Designing a nanobody against a bacterial DUF5666 protein

An exposed isoleucine sits on a strand of the target, a bacterial DUF5666 domain-containing protein, offering a hydrophobic spot beside acidic glutamates. The binder that covers this surface is a nanobody of 112 residues. All structures and outcomes here come from computation, not from an assay.

Target sequence: MKRNFFVIQFLGIMMIHFLSSQSSAIMVGMGTEELTRESKVVIRGEVAEVEAQWSEDGKTIITRASIIITDVFKGETSSNMITVEYEGGEVGEIGYRISDVAPLKTGEEVILFLKSGKSKIEGDVHKIVGKAQGKYTIGNDEIARKCGFSVISGEDIIDNNIHVDKLIDKIRKVK

Starting nanobody: EVQLVESGGGLVQAGGSLRLSCVASGIDLDNSRLAWYRQPPGNERDWVATIINQHLIYADSVKGRFTVSRDNAKNTLYLQMNSLEPEDTATYYCWDRGSNIWGQGTLVTVSS

Structure prediction before any mutation:
Amino acid sequence: MKRNFFVIQFLGIMMIHFLSSQSSAIMVGMGTEELTRESKVVIRGEVAEVEAQWSEDGKTIITRASIIITDVFKGETSSNMITVEYEGGEVGEIGYRISDVAPLKTGEEVILFLKSGKSKIEGDVHKIVGKAQGKYTIGNDEIARKCGFSVISGEDIIDNNIHVDKLIDKIRKVK
Amino acid sequence: EVQLVESGGGLVQAGGSLRLSCVASGIDLDNSRLAWYRQPPGNERDWVATIINQHLIYADSVKGRFTVSRDNAKNTLYLQMNSLEPEDTATYYCWDRGSNIWGQGTLVTVSS
């Protein structure tokens, strides 16, 4: 029995109901070619709104994020904004953290590898391909980084800590 | 060549207001992606707000207190800061995402 909230123990009292029992998900590393091939849409954008709410059955927290699209590298979008949905987040004082999901935060610049999915609430949404592997955060240093996953194999094919222009070139070359 | 010059920083009492300016040259504000960042003393730069085309996005810590606007005739981006708190003390920077050019910054000090 491991407590995934050891990192936030310095916050003291608020750890009482912030426990989530999570096993480390062991993933096979996905290179940029596979991520792109598995994606319907690949975009660059900025995270605008992030809202979490309880699922209909009350068993988990679902987060919906709206993304302002600045570039589309694969596929088509009907709008300059899209909705991405994933499990996890916080509602009130209660948080759910899923170890292999990379949360989206307002103000992040991102590259996302996306597929179509059904919303747990209503309508069609996008889901991240490869969970945490399908999200890059682009820093002010123009380096694309991803984190929040562990791999059993294929770490050598994962593009990480890579200049955003090089990553985009790799995406565009797929097919 | 892109150049950004911030101004308007200074000393202000907690609860006060201050307006920062970022005069831009070499870019078209209507088609630019500009942001305000701040660097508290001894800390890393923190994101404050972004303007992309017509969308305005704010960090949670400043939402409701800070407002971004622009004046295309003066090629200037503004940050209106209200209800200032001591935690808002920082050097404030304007950043153009497209060119990755930063201004030199303007210091804001909020005293108790």

Residues are numbered sequentially along each chain, not by an antibody scheme. At the start, the binder's CDR2 loop lies over target Ile68, arginines from CDR1 and CDR3 pair with target glutamates, and several aromatic side chains gather around target Asn140. Each mutant is built on and compared with the best design so far, called the reference.

Does changing tryptophan 95 to glutamine hurt the nanobody's binding?

Result: No, it is predicted to help, and this mutant becomes the reference. The CDR3 tryptophan rests against target Asn140, whereas glutamine only grazes it. Binder Arg97 also loses its packing and salt bridge with target Glu109. Lost contacts do not explain a gain, though a smaller, polar side chain may suit this polar spot better.

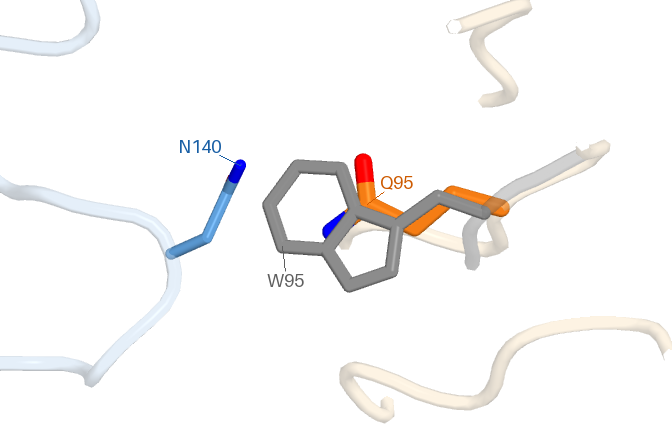
Tryptophan 95 to glutamine beside target Asn140, with the old side chain gray, the new one orange and the target's residues blue. The close-ups each come from a single predicted structure, whose polar contacts are dashed; the text follows the consensus of the predictions, so the two can differ.

Is asparagine 53 to tyrosine a gain or a loss for binding?

Result: A predicted gain, and the substitution is carried forward. The CDR2 asparagine has no lasting contact with the target. Tyrosine lies against target Ile68 and Asn80 and hydrogen-bonds to the backbone of target Ile69, so it probably helps by covering hydrophobic surface while finding a polar partner. Elsewhere, binder Arg33 gains a salt bridge to target Glu46 and is no longer near the like charge of target Arg44, while binder Asn100 stops packing against target Glu142.

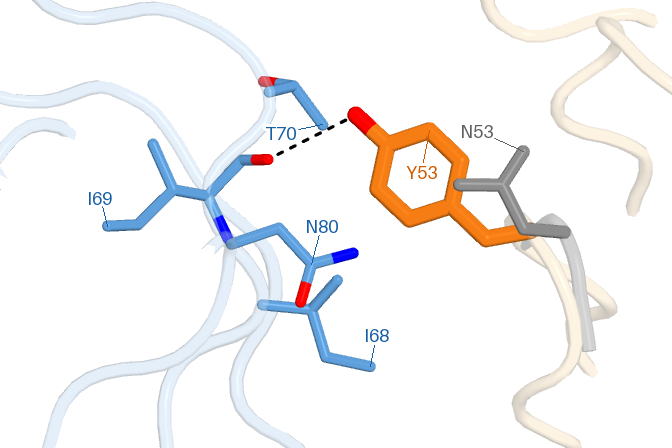
Asparagine 53 to tyrosine, with target Ile68, Ile69, Thr70 and Asn80.

Is histidine 55 to tyrosine worth pursuing?

Result: Not for binding, which is predicted to stay about the same, so the reference stands. Either ring at this CDR2 position lies against target Ile68 and Met81. Tyrosine adds a hydrogen bond to target Asn80, but that may do little more than replace a bond to water.

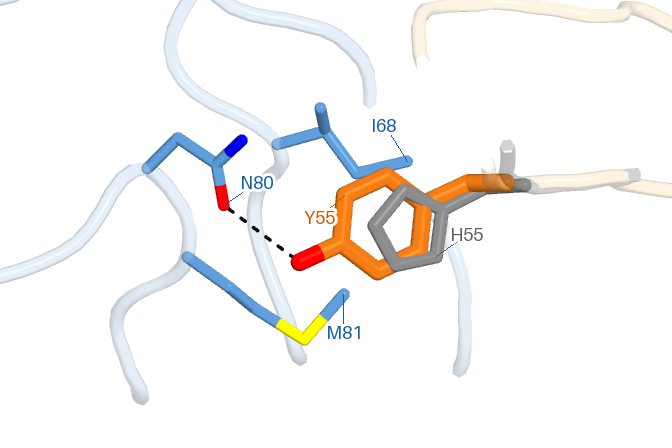
Histidine 55 to tyrosine, with target Ile68, Asn80 and Met81.

Is isoleucine 57 to phenylalanine harmful or helpful to the complex?

Result: Harmful in the prediction, so isoleucine stays. In CDR2 it spans target Ala48 and Ile68, while phenylalanine keeps only Ala48. The hydrogen bonds from binder Tyr37 to target Asn140 and from binder Tyr53 to target Ile69 also disappear. The larger ring may fit poorly enough to unsettle other parts of the interface.

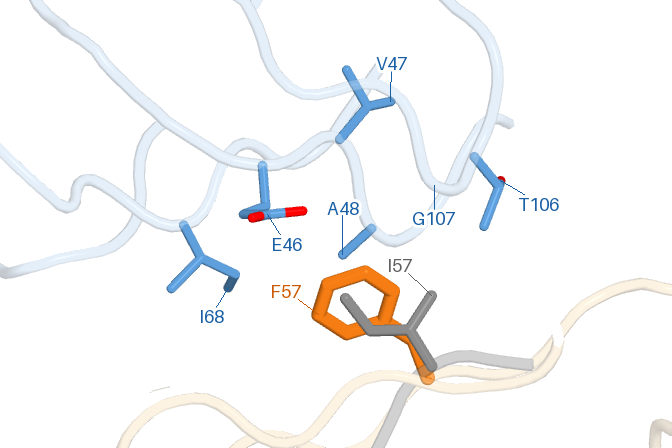
Isoleucine 57 to phenylalanine, with target residues including Ala48 and Ile68.

Is complex formation favored or disfavored by arginine 33 to glycine?

Result: Neither, as computed, and the reference keeps arginine. Glycine gives up this CDR1 residue's salt bridges to target Glu46 and Glu109 and its contact with target Thr70. Binder Thr50 and Ile57 pick up contacts with target Glu46, while binder Arg97 stops packing against it. The salt bridges appear dispensable, perhaps because the new contacts compensate.

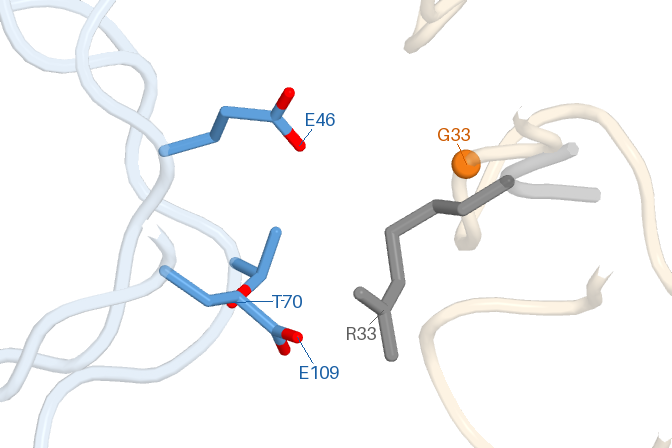
Arginine 33 to glycine, with target Glu46, Thr70 and Glu109.

Does asparagine 100 to glutamate hurt binding?

Result: Yes, predicted binding is far worse, and the mutant is dropped. The CDR3 asparagine hydrogen-bonds to target Glu142 and to the backbone of target Asn140. Glutamate cannot donate those bonds, and it brings a negative charge close to Glu142. It gains a salt bridge with target Arg44, apparently too little to compensate, and binder Arg33 loses its bridge to target Glu46.

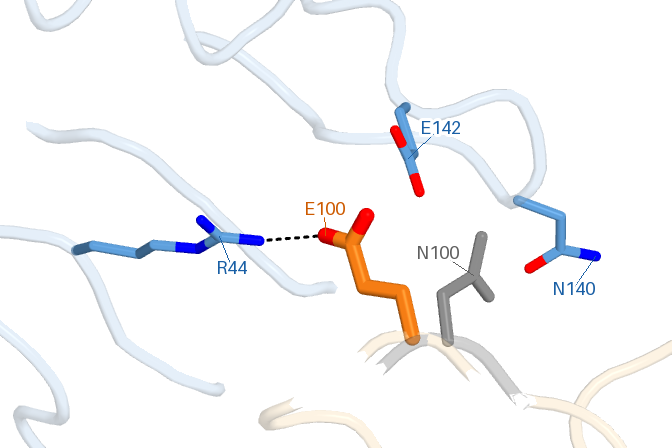
Asparagine 100 to glutamate, with target Arg44, Asn140 and Glu142.

Would you call asparagine 100 to serine a gain or a loss?

Result: A predicted loss, so asparagine remains. Serine keeps a hydrogen bond to target Glu142 but not the one to the backbone of target Asn140, and the bridge between binder Arg33 and target Glu46 again breaks. Both replacements suggest that the backbone bond matters, with serine perhaps costing less because it adds no repelling charge.

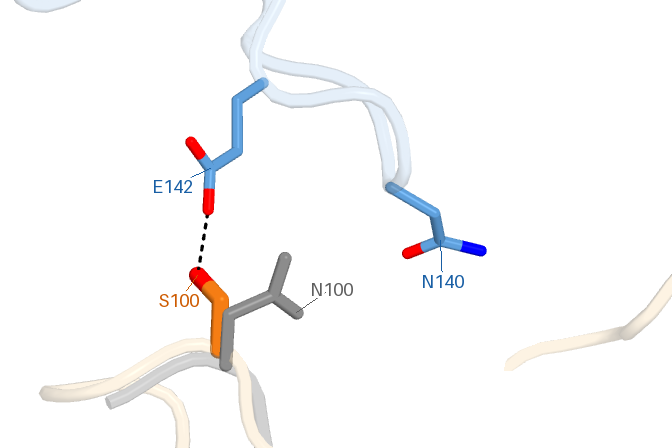
Asparagine 100 to serine, with target Asn140 and Glu142.

Is the isoleucine 57 to proline mutant worth pursuing?

Result: No, it is expected to bind worse and is set aside. Proline still touches target Ala48 and Ile68, so the local contacts do not explain the loss. Target Glu46 gains contact with binder Thr50 and loses packing from binder Arg97. Proline's constrained backbone and missing amide hydrogen may suit this stretch of CDR2 poorly.

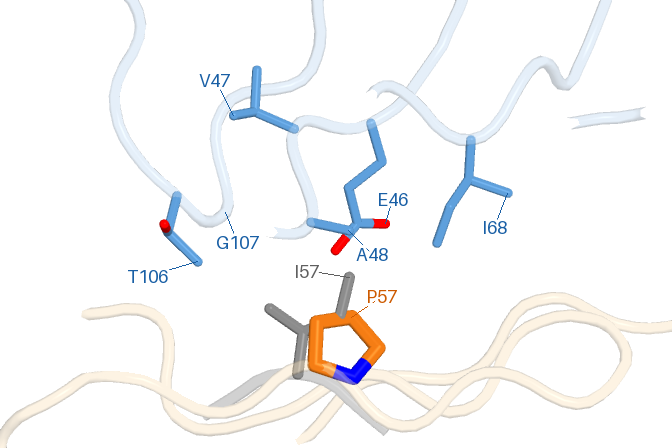
Isoleucine 57 to proline, with target residues including Glu46, Ala48 and Ile68.

Is isoleucine 57 to serine harmful or helpful to the complex?

Result: Very harmful, as modelled, and the reference stands. Serine loses target Ile68 and only brushes target Ala48. Binder Tyr53 loses its bond to the target backbone, and binder Arg33 its bridge to target Glu46, although binder Arg97 regains one to target Glu109. Taken with phenylalanine and proline, this suggests that the position needs both hydrophobic character and a shape like isoleucine's.

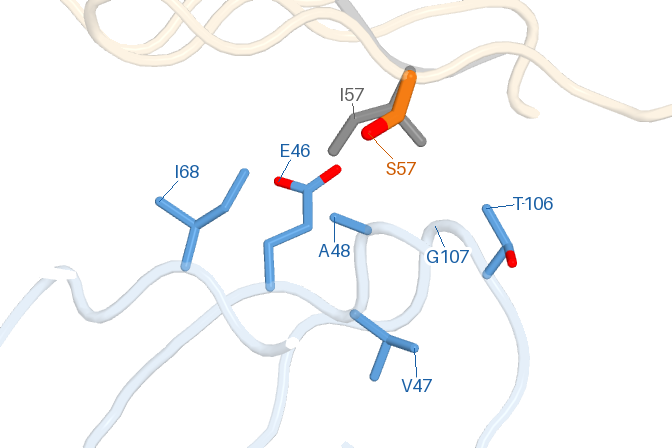
Isoleucine 57 to serine, with target residues including Ala48 and Ile68.

Is complex formation favored or disfavored by arginine 97 to tyrosine?

Result: Strongly disfavored in the prediction, so arginine stays. In the reference, this CDR3 residue lies against target Glu46 and forms a salt bridge with it. The mutant cannot be placed reliably on the target, leaving tyrosine's contacts unknown. Losing a positive charge at an acidic surface is a plausible cause.

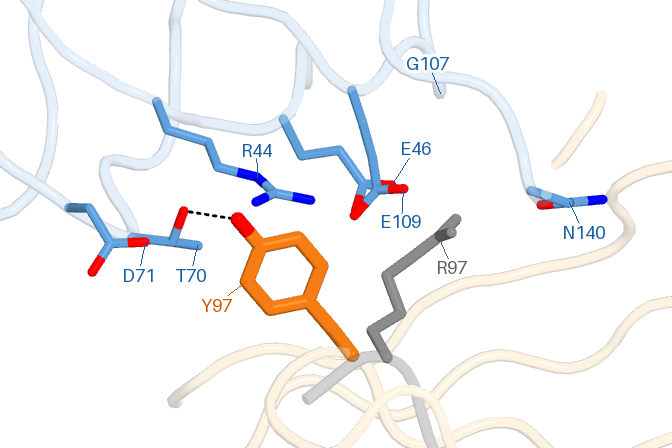
Arginine 97 to tyrosine, with target residues including Arg44, Glu46 and Glu109.

Do threonine 50 to glutamate and tyrosine 53 to asparagine, made together, hurt binding?

Result: Yes, predicted binding falls sharply, and neither CDR2 substitution is kept. In the reference, binder Thr50 just reaches target Glu46, and binder Tyr53 engages target Ile68, Ile69 and Asn80. No trustworthy arrangement emerges for the mutant. An added acid near Glu46 and the missing ring could both contribute, but this pair cannot separate them.

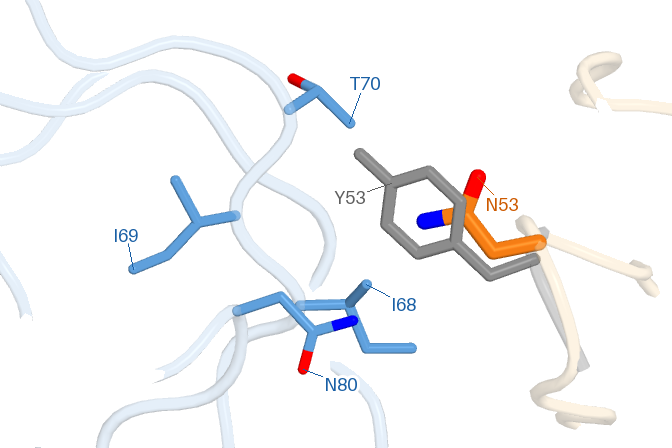
Tyrosine 53 to asparagine, with target Ile68, Ile69, Thr70 and Asn80.

Is arginine 33 to lysine a gain or a loss for binding?

Result: A computed loss, and arginine is retained. Lysine still touches target Thr70 but bridges to neither target Glu46 nor Glu109. Binder Thr50 and Ile52 gain contacts, while binder Arg97 stops packing against target Glu46. Glycine loses the same bridges without penalty, so their absence alone is no explanation. Carrying an unpaired charge into the interface may cost more than having no side chain there.

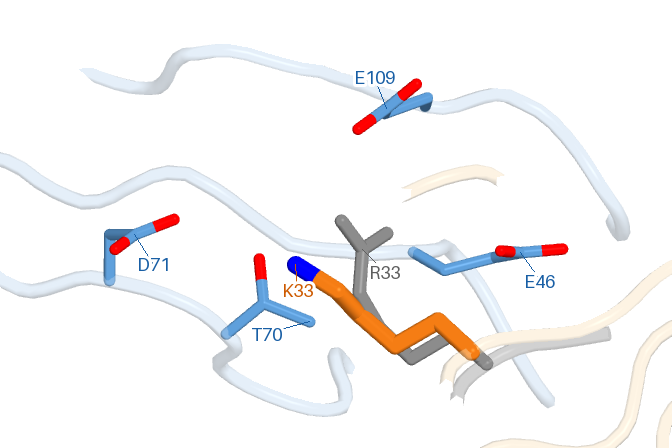
Arginine 33 to lysine, with target Glu46, Thr70, Asp71 and Glu109.

Is leucine 29 to isoleucine, combined with aspartate 30 to serine, worth pursuing?

Result: Yes, the mutant is predicted to bind better and becomes the reference. Neither CDR1 position makes a consistent target contact before or after, though binder Asn100 now packs against target Glu142. The effect seems indirect, perhaps through loop shape or less negative charge facing an acidic site. Neither substitution can be credited alone.

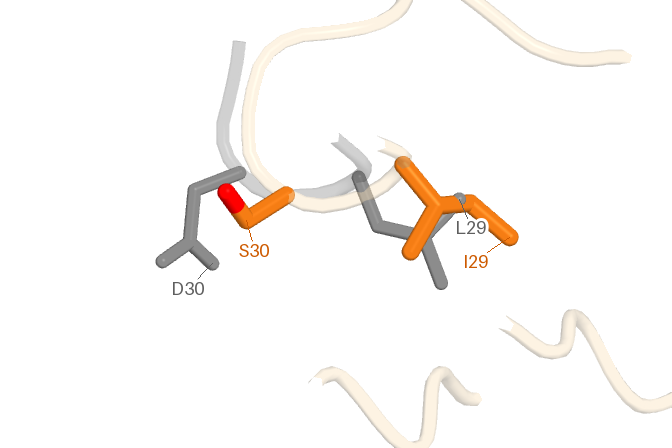
Leucine 29 to isoleucine and aspartate 30 to serine, with no target residue near enough to draw.

Are arginine 33 to methionine and isoleucine 57 to asparagine, together, harmful or helpful?

Result: Very harmful, by prediction, and both are discarded. The substitutions remove the charge that pairs with target Glu46 and Glu109 and make the side chain over target Ala48 and Ile68 polar. The modelled complex is too uncertain to show new contacts. The outcome resembles that of serine at binder position 57, but methionine's share is unknown.

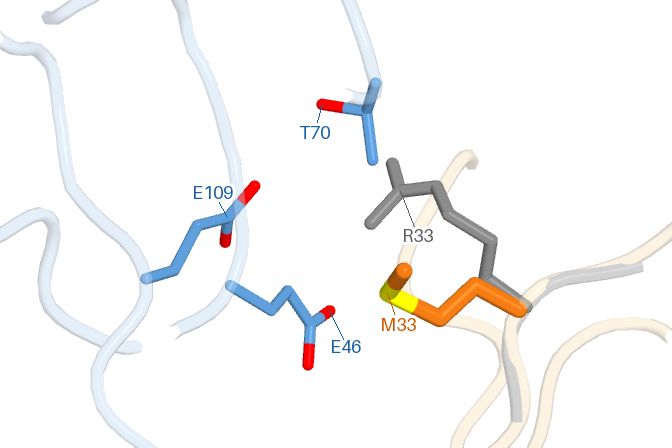
Arginine 33 to methionine, with the mutant laid onto the earlier design's pose beside target Glu46, Thr70 and Glu109.

Is complex formation favored or disfavored by threonine 50 to glutamate alone?

Result: Strongly disfavored, as computed, so threonine stays. Where threonine makes only light contact with target Glu46, glutamate puts two negative charges close together. Packing is lost between binder Tyr53 and target Asn80, binder Ile57 and target Ile68, and binder Arg97 and target Glu46. Repulsion is the likely cause, and this substitution could be enough to account for the earlier loss in the pair that includes it.

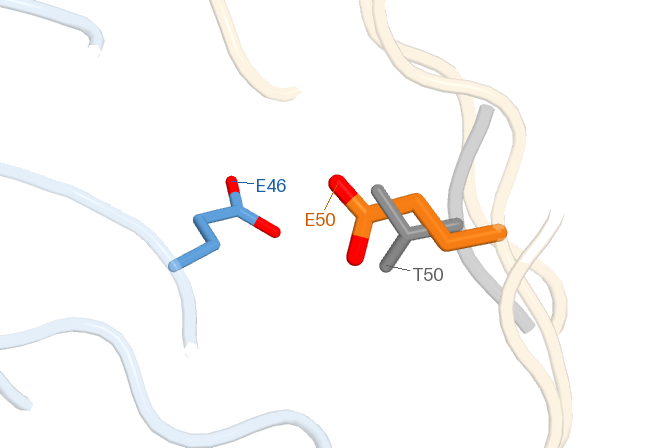
Threonine 50 to glutamate, with target Glu46.

Does histidine 55 to tyrosine hurt binding now that the reference carries Ile29 and Ser30?

Result: No, predicted binding is essentially unchanged, and histidine remains. Tyrosine again preserves the packing against target Ile68 and Met81 and adds a hydrogen bond to target Asn80. The two rings seem interchangeable in either background.

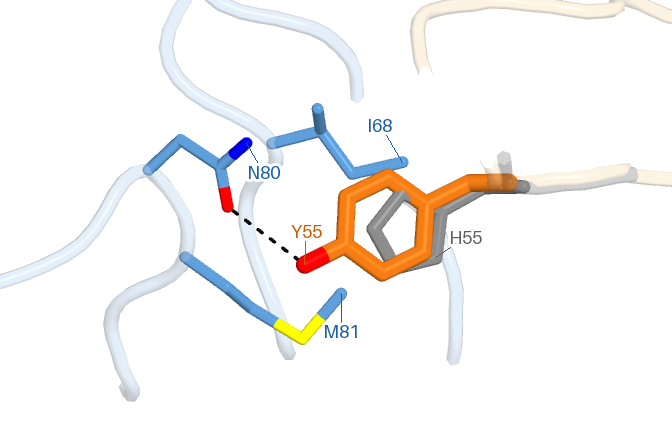
Histidine 55 to tyrosine, with target Ile68, Asn80 and Met81.

Is glutamine 54 to glutamate, together with histidine 55 to tyrosine, a gain or a loss?

Result: Seemingly neither, a wash in the prediction, and the reference stands. In CDR2, glutamine has no regular target partner and glutamate only skims target Asn80, while tyrosine makes the same contacts as before. The added charge is probably tolerated because it lies at the rim of the interface.

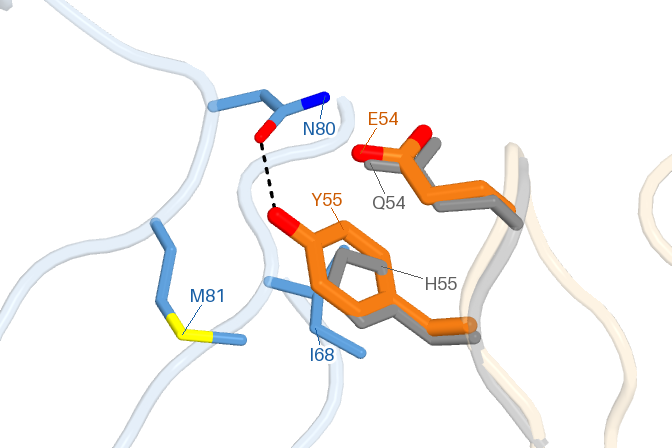
Glutamine 54 to glutamate and histidine 55 to tyrosine, with target Ile68, Asn80 and Met81.

The best design overall carries leucine 29 to isoleucine, aspartate 30 to serine, asparagine 53 to tyrosine and tryptophan 95 to glutamine. It is predicted to bind far better than the starting nanobody, with moderate confidence in the modelled interface.

Final nanobody: EVQLVESGGGLVQAGGSLRLSCVASGIDISNSRLAWYRQPPGNERDWVATIIYQHLIYADSVKGRFTVSRDNAKNTLYLQMNSLEPEDTATYYCQDRGSNIWGQGTLVTVSS

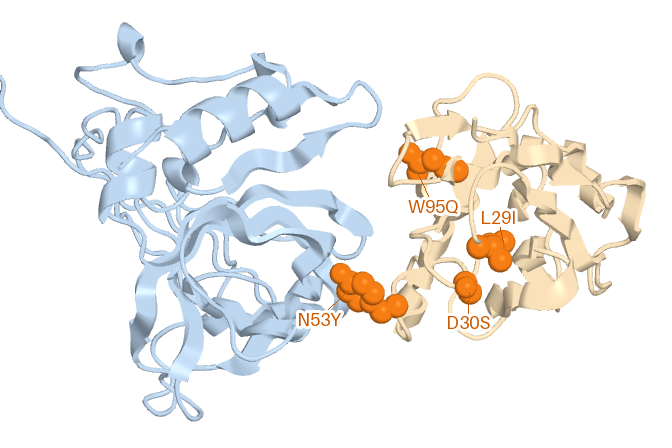
The whole final complex, with the target pale blue, the binder pale orange and the side chains that differ from the start as orange spheres.

The predictions favor a binder that covers target Ile68 with well-fitted CDR2 side chains: tyrosine at 53, which also reaches the target backbone, isoleucine at 57, and either histidine or tyrosine at 55. At the polar part of the site, they favor binder Arg97 against target Glu46 and binder Asn100 bonded to the backbone of target Asn140. Binder position 33 accepts arginine or glycine better than lysine. Glutamine is preferred to tryptophan at 95, and binder Ile29 and Ser30 help as a pair without direct contact. In the binder's framework, Tyr37 and Trp102 meet target Asn140 and Trp47 meets target Thr106 and Gly107, though their importance is untested.

The predictions argue against glutamate at binder positions 50 and 100, where it faces a target glutamate, against trading Arg97 for tyrosine, and against a bulky ring, a proline or a small polar residue at 57. On this surface, fit and charge placement appear to matter more than simply adding a hydrogen bond or salt bridge.